# Fitting a nanobody to a helix-turn-helix protein

The surface this nanobody covers spans a helix and the neighboring strands of its target, a helix-turn-helix domain-containing protein from Endozoicomonas. Arginines and a lysine give the patch a positive charge, and hydrophobic side chains lie among them.

The target sequence is: MDIEDLIIKGHLPSEVICTPKAFAQSLDISEHVVRHWMKQGLLPLFRIGRRVFINMLLLREQIAKGQNNIPLK

The starting nanobody is: QVQLVESGGGLVQAGGSLRLSCAASGSLSSILSMGWYRQAPGKERELVAAIFSGGSTNYADSVKGRFTISRDNAKNTVYLQMNSLKPEDTAVYYCNFQDLYEDDDELLMEDYWGKGTPVTVSS

The predicted pose of the binder on its target:
Amino acid sequence: MDIEDLIIKGHLPSEVICTPKAFAQSLDISEHVVRHWMKQGLLPLFRIGRRVFINMLLLREQIAKGQNNIPLK
Amino acid sequence: QVQLVESGGGLVQAGGSLRLSCAASGSLSSILSMGWYRQAPGKERELVAAIFSGGSTNYADSVKGRFTISRDNAKNTVYLQMNSLKPEDTAVYYCNFQDLYEDDDELLMEDYWGKGTPVTVSS
């Protein structure tokens, strides 16, 4: 069973990686805004094949180190 | 159609320096990373250095302190300054750009690779 199968079947917990849609829903914002942030290099990413996810583990670590602000430009 | 053009390779004596350049042509949407990989004969391709859109860098342990990656975003160009070269740095060096783009409402990442530029470090 590869990693992609684990994600599709829900075996990897969302606290490690997150889809743009799920991240947008958790913040009550549009997915388009989250995709824009991803394109601007403002969020840490995790890649599986050609698909791209938010690296929630790294994001939590960055926040814990006091990186509490994503510049919106 | 995106094409990467590398330059700056060649033959150099140990202790010397080279500066590699790689420029992208064509339409890129959002470049997330630019980087350099190398492959010596009989070995797997390995990461040498990468620079990410946010400005952070990552280096292989074997090149830290000797190599410096930099970029010119206006020209979609990445550079690798290679100092204190050693014979074990002999390899074909490849540039890589990772482009994050949308296709049919999917967010996808595409890798683009150069043809490679050989670097030979003689003792």

Residues are numbered sequentially along each chain, without an antibody numbering scheme. Every structure here, like every gain, loss or tie, comes from computation rather than measurement.

At the start, most contact comes from CDR3, the nanobody's third binding loop. Its L100 and L107 rest against the target helix, while E102, E110 and D111 form salt bridges with target K39, R50 and R47, respectively. In CDR1, S30 meets target K39 and L32 meets target L45. Each mutant is compared with the reference, meaning the best design so far, and all changes are in the nanobody.

## 1. What do S30G and L108P do together?

The pair is predicted to destabilize the complex. In the reference, S30 hydrogen-bonds to the backbone of target K39, and L108 in CDR3 lies against target R50. Glycine removes the hydroxyl, while proline restricts the backbone. Either could matter, but the mutant cannot be placed reliably on the target, and neither change is tested alone. Both are dropped.

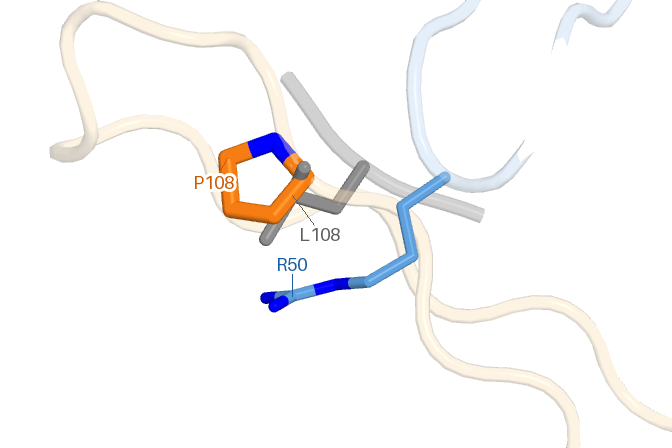
L108P is shown with target R50, with the old side chain in gray, the new one in orange and the target in blue. Each close-up shows one of several predicted models, with close polar atoms joined by dashes; the text goes by what most predictions agree on, which may be fewer bonds.

## 2. How does Q98W fare in CDR3?

Q98W is predicted to leave stability about the same. Glutamine only grazes target R47, and the much larger tryptophan does no more. Elsewhere, nanobody L32 loses contact with target L45. The starting design remains the reference.

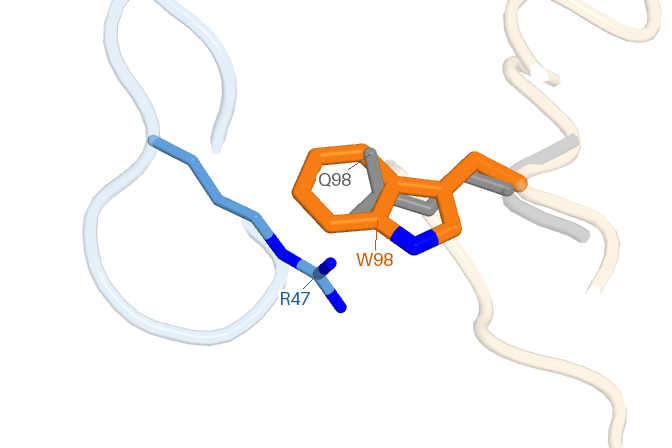
Q98W is shown beside target R47.

## 3. What happens with M109D?

This change is predicted to destabilize the complex and is not kept. M109 in CDR3 nestles against target R47 and V52 while its backbone hydrogen-bonds to R47 and R50. Aspartate might seem suited to the arginines, but it probably cannot replace methionine's long hydrophobic chain. The mutant has no dependable modelled position with which to check this.

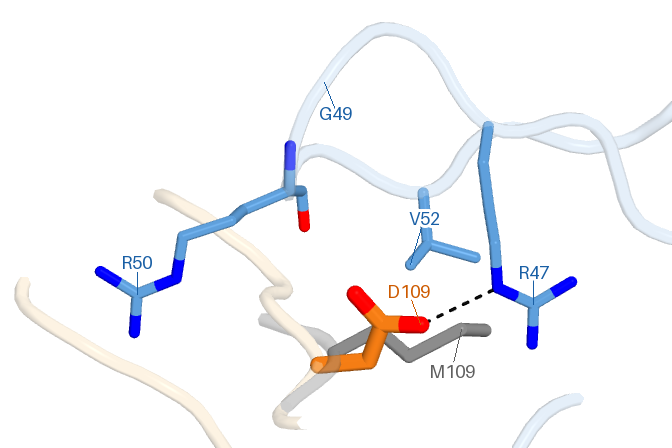
M109D is shown with target R47, G49, R50 and V52.

## 4. What does S29F do in CDR1?

S29F is predicted to destabilize the complex, so serine stays. The original residue has no lasting contact with the target, and the mutant's placement is uncertain, so contacts do not explain the result. A bulky ring may disturb the loop's shape.

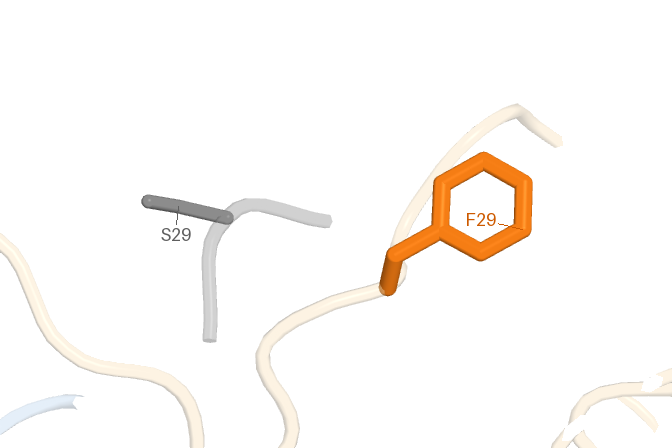
S29F is laid onto the earlier design's pose, with no target residue near enough to draw.

## 5. How does the complex respond to Y101K?

The predicted effect is neutral, and the reference stands. Y101 in CDR3 hydrogen-bonds to target R50, whereas lysine finds no consistent partner. Nanobody S30 and M109 also lose their hydrogen bonds to target K39 and R47, and L32 leaves target L45. These interactions seem dispensable in this design.

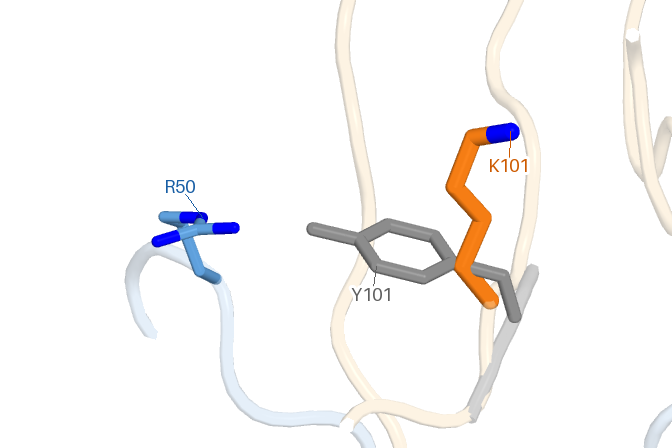
Y101K is shown near target R50.

## 6. What comes of shortening an acid with E106D?

Predicted stability is essentially unchanged. Glutamate at this CDR3 position brushes target R35, and aspartate brushes R35 and R51. Both offer the same charge with only marginal contact, which may explain the tie. E106 stays.

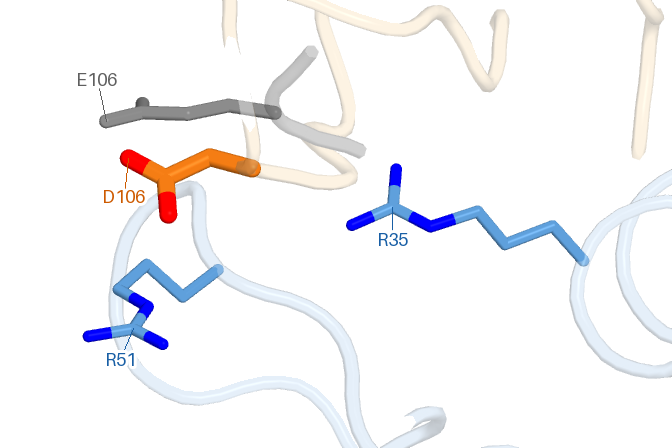
E106D is shown with target R35 and R51.

## 7. What if Y101F removes a hydroxyl?

Y101F is predicted neither to stabilize nor to destabilize the complex, and is not adopted. The hydrogen bond to target R50 gives way to a faint contact. Together with the lysine mutant, this suggests that neither tyrosine's hydroxyl nor its ring is essential here.

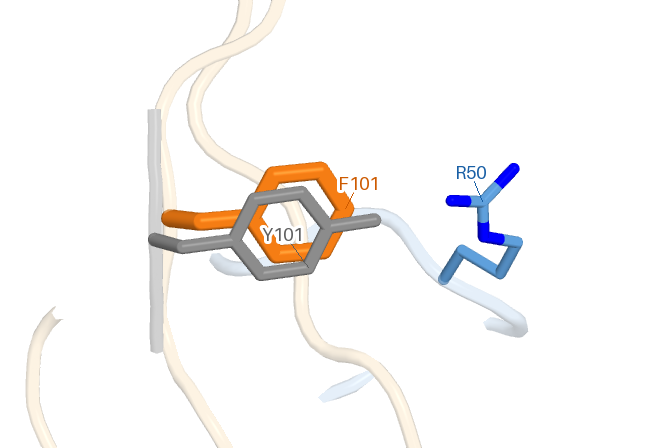
Y101F is shown beside target R50.

## 8. What does L107D do in CDR3?

L107D is predicted to stabilize the complex. Leucine lies against target R35, M38 and K39. Aspartate instead forms a salt bridge with R35, touches P20 and makes a backbone-to-backbone hydrogen bond with V52. Pairing an acid with the arginine is a plausible source of the gain.

The other loops shift too. Nanobody S30 leaves target K39, and L32 moves from target L45 to K39. In CDR2, F52 meets target G41 and S53 hydrogen-bonds to the K39 backbone, so the benefit may extend beyond the salt bridge. This mutant becomes the reference.

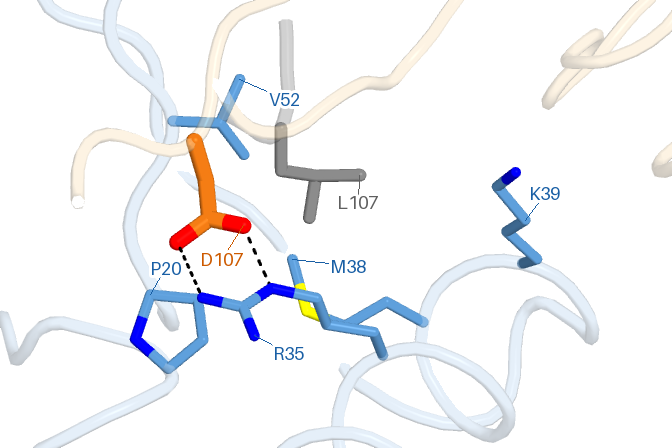
L107D is shown with target P20, R35, M38, K39 and V52.

## 9. How does S56Y fare in CDR2?

S56Y makes no clear difference to predicted stability. Serine hydrogen-bonds to the backbone of target Q40, while tyrosine gives up that bond and only skims Q40 and G41. The ring appears to be tolerated, but it is not carried forward.

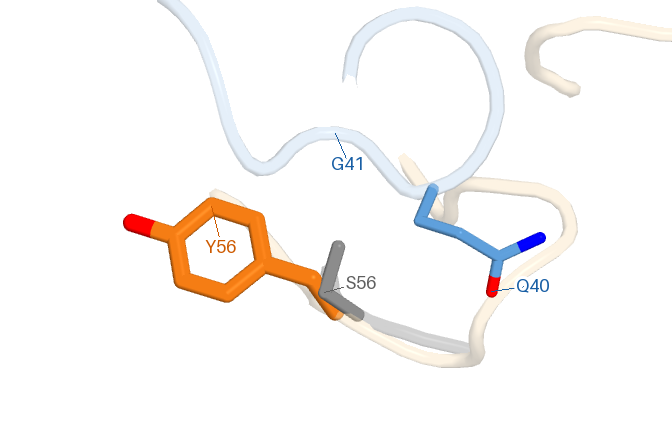
S56Y is shown with target Q40 and G41.

## 10. What follows from L32S in CDR1?

The smaller, polar residue is predicted to stabilize the complex. Leucine and serine both contact target K39, so the visible differences lie in CDR2. There, F52 gains contact with target Q40, S53 trades its hydrogen bond to the K39 backbone for one to Q40, and the G54 backbone also bonds to Q40. Removing bulk may let CDR2 settle around this glutamine. L32S joins L107D in the reference.

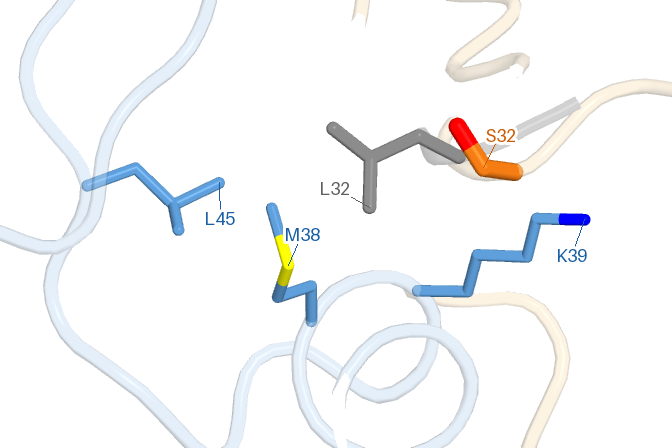
L32S is shown with target M38, K39 and L45.

## 11. What happens when S56Y is paired with D105Q?

The combination is predicted to be neutral. Position 56 exchanges its hydrogen bond to the target Q40 backbone for packing against L42, perhaps an even trade. At position 105 in CDR3, neither aspartate nor glutamine holds on to the target. Neither change is kept.

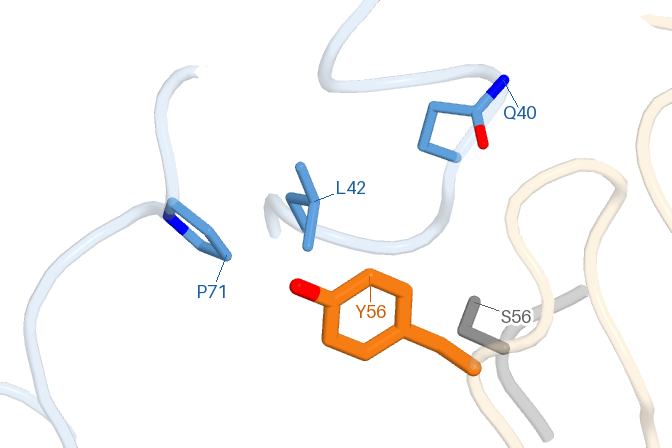
S56Y is shown with target Q40, L42 and P71.

## 12. How do D107L and L108V act together?

They are predicted to destabilize the complex greatly, and both are discarded. Leucine at 107 keeps the backbone bond to target V52 and touches M38, but loses the R35 salt bridge and the packing against P20 and R35. Valine at 108 contacts target R50 and R51, just as leucine does.

Elsewhere, nanobody D103 gains a salt bridge to target R50, the D105 backbone bonds to R35, and E102 moves away from the like charge of target E31, yet these do not compensate. Given mutant 8, losing aspartate is the likelier cause, although a cost from valine cannot be excluded.

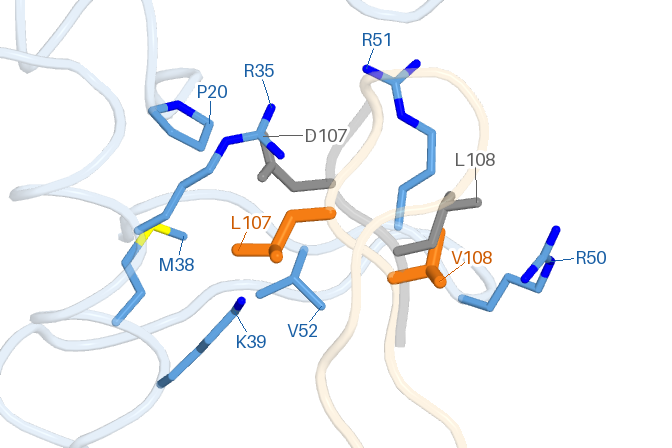
D107L and L108V are shown with target P20, R35, M38, K39, R50, R51 and V52.

## 13. What does Q98W do in the current reference?

Predicted stability stays level. Glutamine's glancing contact with target R47 disappears, and tryptophan finds no regular partner for its broad ring. The reference is unchanged.

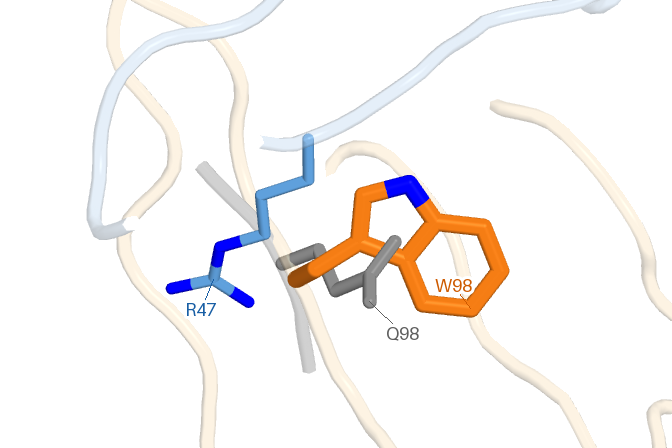
Q98W is shown near target R47.

## 14. What is the effect of F52I in CDR2?

F52I is predicted to destabilize the complex. Phenylalanine rests on target Q40 and G41, where the helix ends, but isoleucine only grazes these and K39. Nanobody S56 loses its hydrogen bond to the Q40 backbone, though S53 regains one to the K39 backbone. A flat ring probably covers this spot better than a branched chain. F52 stays.

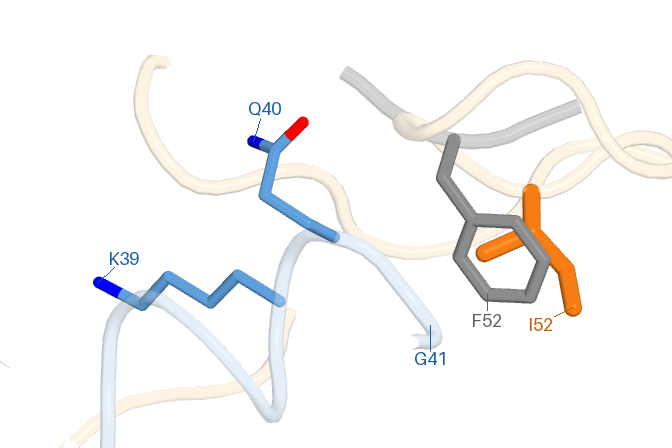
F52I is shown with target K39, Q40 and G41.

## 15. How does S56Y fare alone, with S32 in place?

The prediction is a tie, so the reference holds. As in mutant 11, tyrosine leans on target L42 in place of serine's hydrogen bond to the Q40 backbone. The matching outcome suggests that D105Q is not masking a benefit in that mutant.

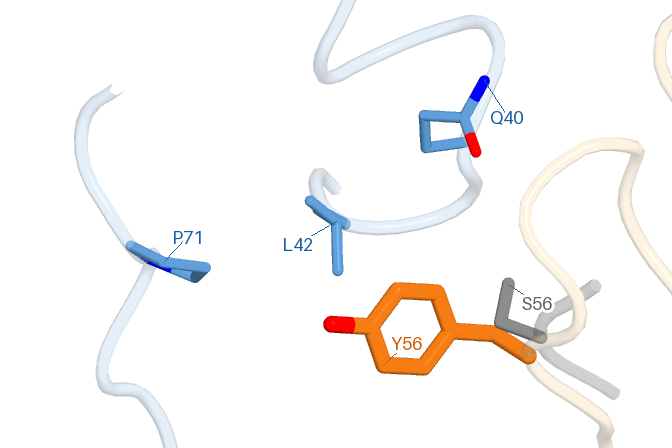
S56Y is shown beside target Q40, L42 and P71.

## 16. What comes of combining S56Y and Q98W?

Together they are predicted to stabilize the complex. Y56 replaces serine's hydrogen bond with packing against target Q40, L42 and P71. W98 rests on target L45, whereas glutamine only brushes R47. The gain comes despite nanobody E110 losing its salt bridge to target R50 and D107 losing its packing against R35, though its salt bridge remains.

Each change alone is neutral on this same reference, so the benefit belongs to the pair. Perhaps the rings jointly favor a position in which both reach hydrophobic surface. Both enter the reference.

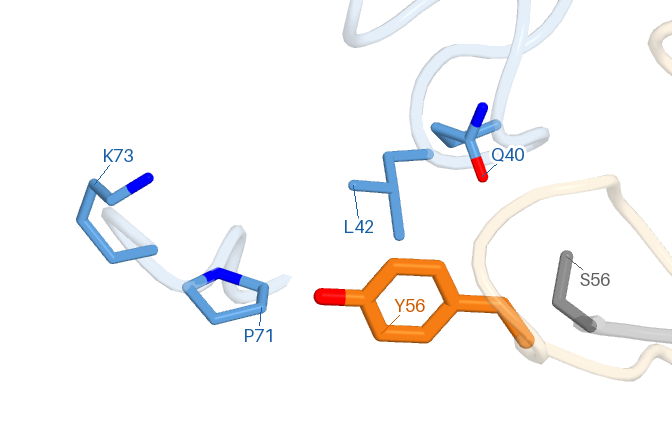
S56Y is shown with target Q40, L42, P71 and K73.

## 17. What do F52Y and L100I do together?

This mutant is predicted to destabilize the complex and is set aside. Tyrosine at 52 preserves phenylalanine's contacts with target Q40 and G41. Isoleucine at 100 makes a backbone hydrogen bond to target K39 but loses leucine's packing against M38, K39 and V52. Nanobody M109 also loses contact with target V52. Isoleucine branches closer to the backbone and may fit this patch poorly, though neither change is tested alone.

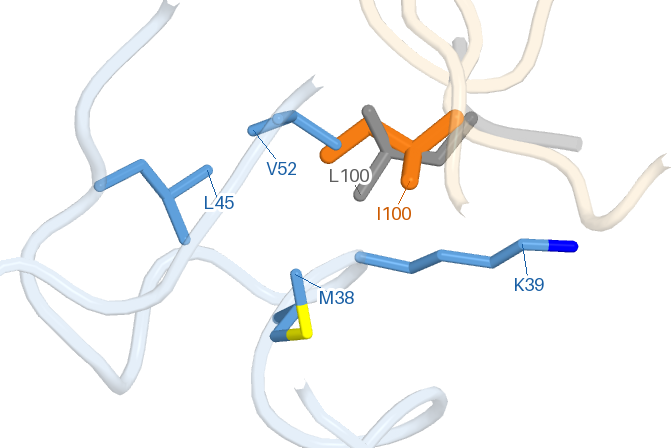
L100I is shown with target M38, K39, L45 and V52.

## 18. How does F52I fare alongside Y56 and W98?

Here F52I is predicted to destabilize the complex strongly. Ring packing on target Q40 and G41 dwindles to light contact with K39 and Q40. Nanobody G54 loses its backbone hydrogen bond to Q40, and Y56 loses its packing there. Phenylalanine appears to support its CDR2 neighbors, and it is retained.

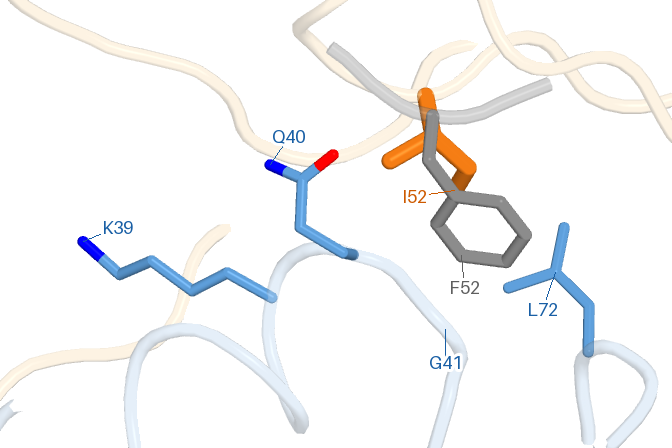
F52I is shown with target K39, Q40, G41 and L72.

## What this target wants from a binder

The best design is mutant 16, carrying L32S, S56Y, Q98W and L107D. Its complex is predicted to be far more stable than the starting one, with moderate confidence in the modelled interface.

Its sequence is: QVQLVESGGGLVQAGGSLRLSCAASGSLSSISSMGWYRQAPGKERELVAAIFSGGYTNYADSVKGRFTISRDNAKNTVYLQMNSLKPEDTAVYYCNFWDLYEDDDEDLMEDYWGKGTPVTVSS

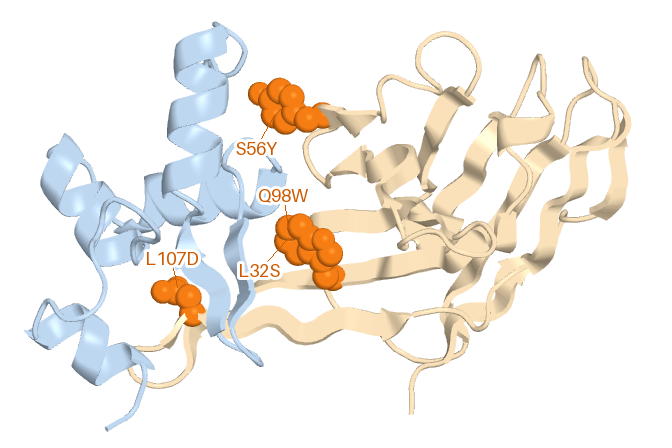
The final complex is shown with the target in pale blue, the nanobody in pale orange and the side chains that differ from the start as orange spheres.

In CDR3, the predictions favor well-placed acids beside hydrophobic side chains. Nanobody D107 and E102 pair with target R35, and D111 with R47, although E102 also sits near the like charge of target E31. L100 covers target M38, K39 and V52, L108 lies along R50 and R51, and M109 meets R47 and V52. The backbones of D107 and M109 bond to those of target V52 and R50.

Around the end of the target helix, the predictions favor a small serine at nanobody position 32 and an aromatic ring at 52, with S53 and G54 hydrogen-bonding to target Q40. Y56 and W98 are favored as a pair, the first reaching target L42 and P71 and the second L45.

The predictions argue against isoleucine at 52, phenylalanine at 29 and aspartate at 109, despite the target's positive charge. They also disfavor the pairs S30G with L108P, D107L with L108V, and F52Y with L100I. The changes tried at 101, 105 and 106 matter little. Overall, they favor a binder that meets R35 with an acid while keeping close packing on M38, V52 and the end of the helix.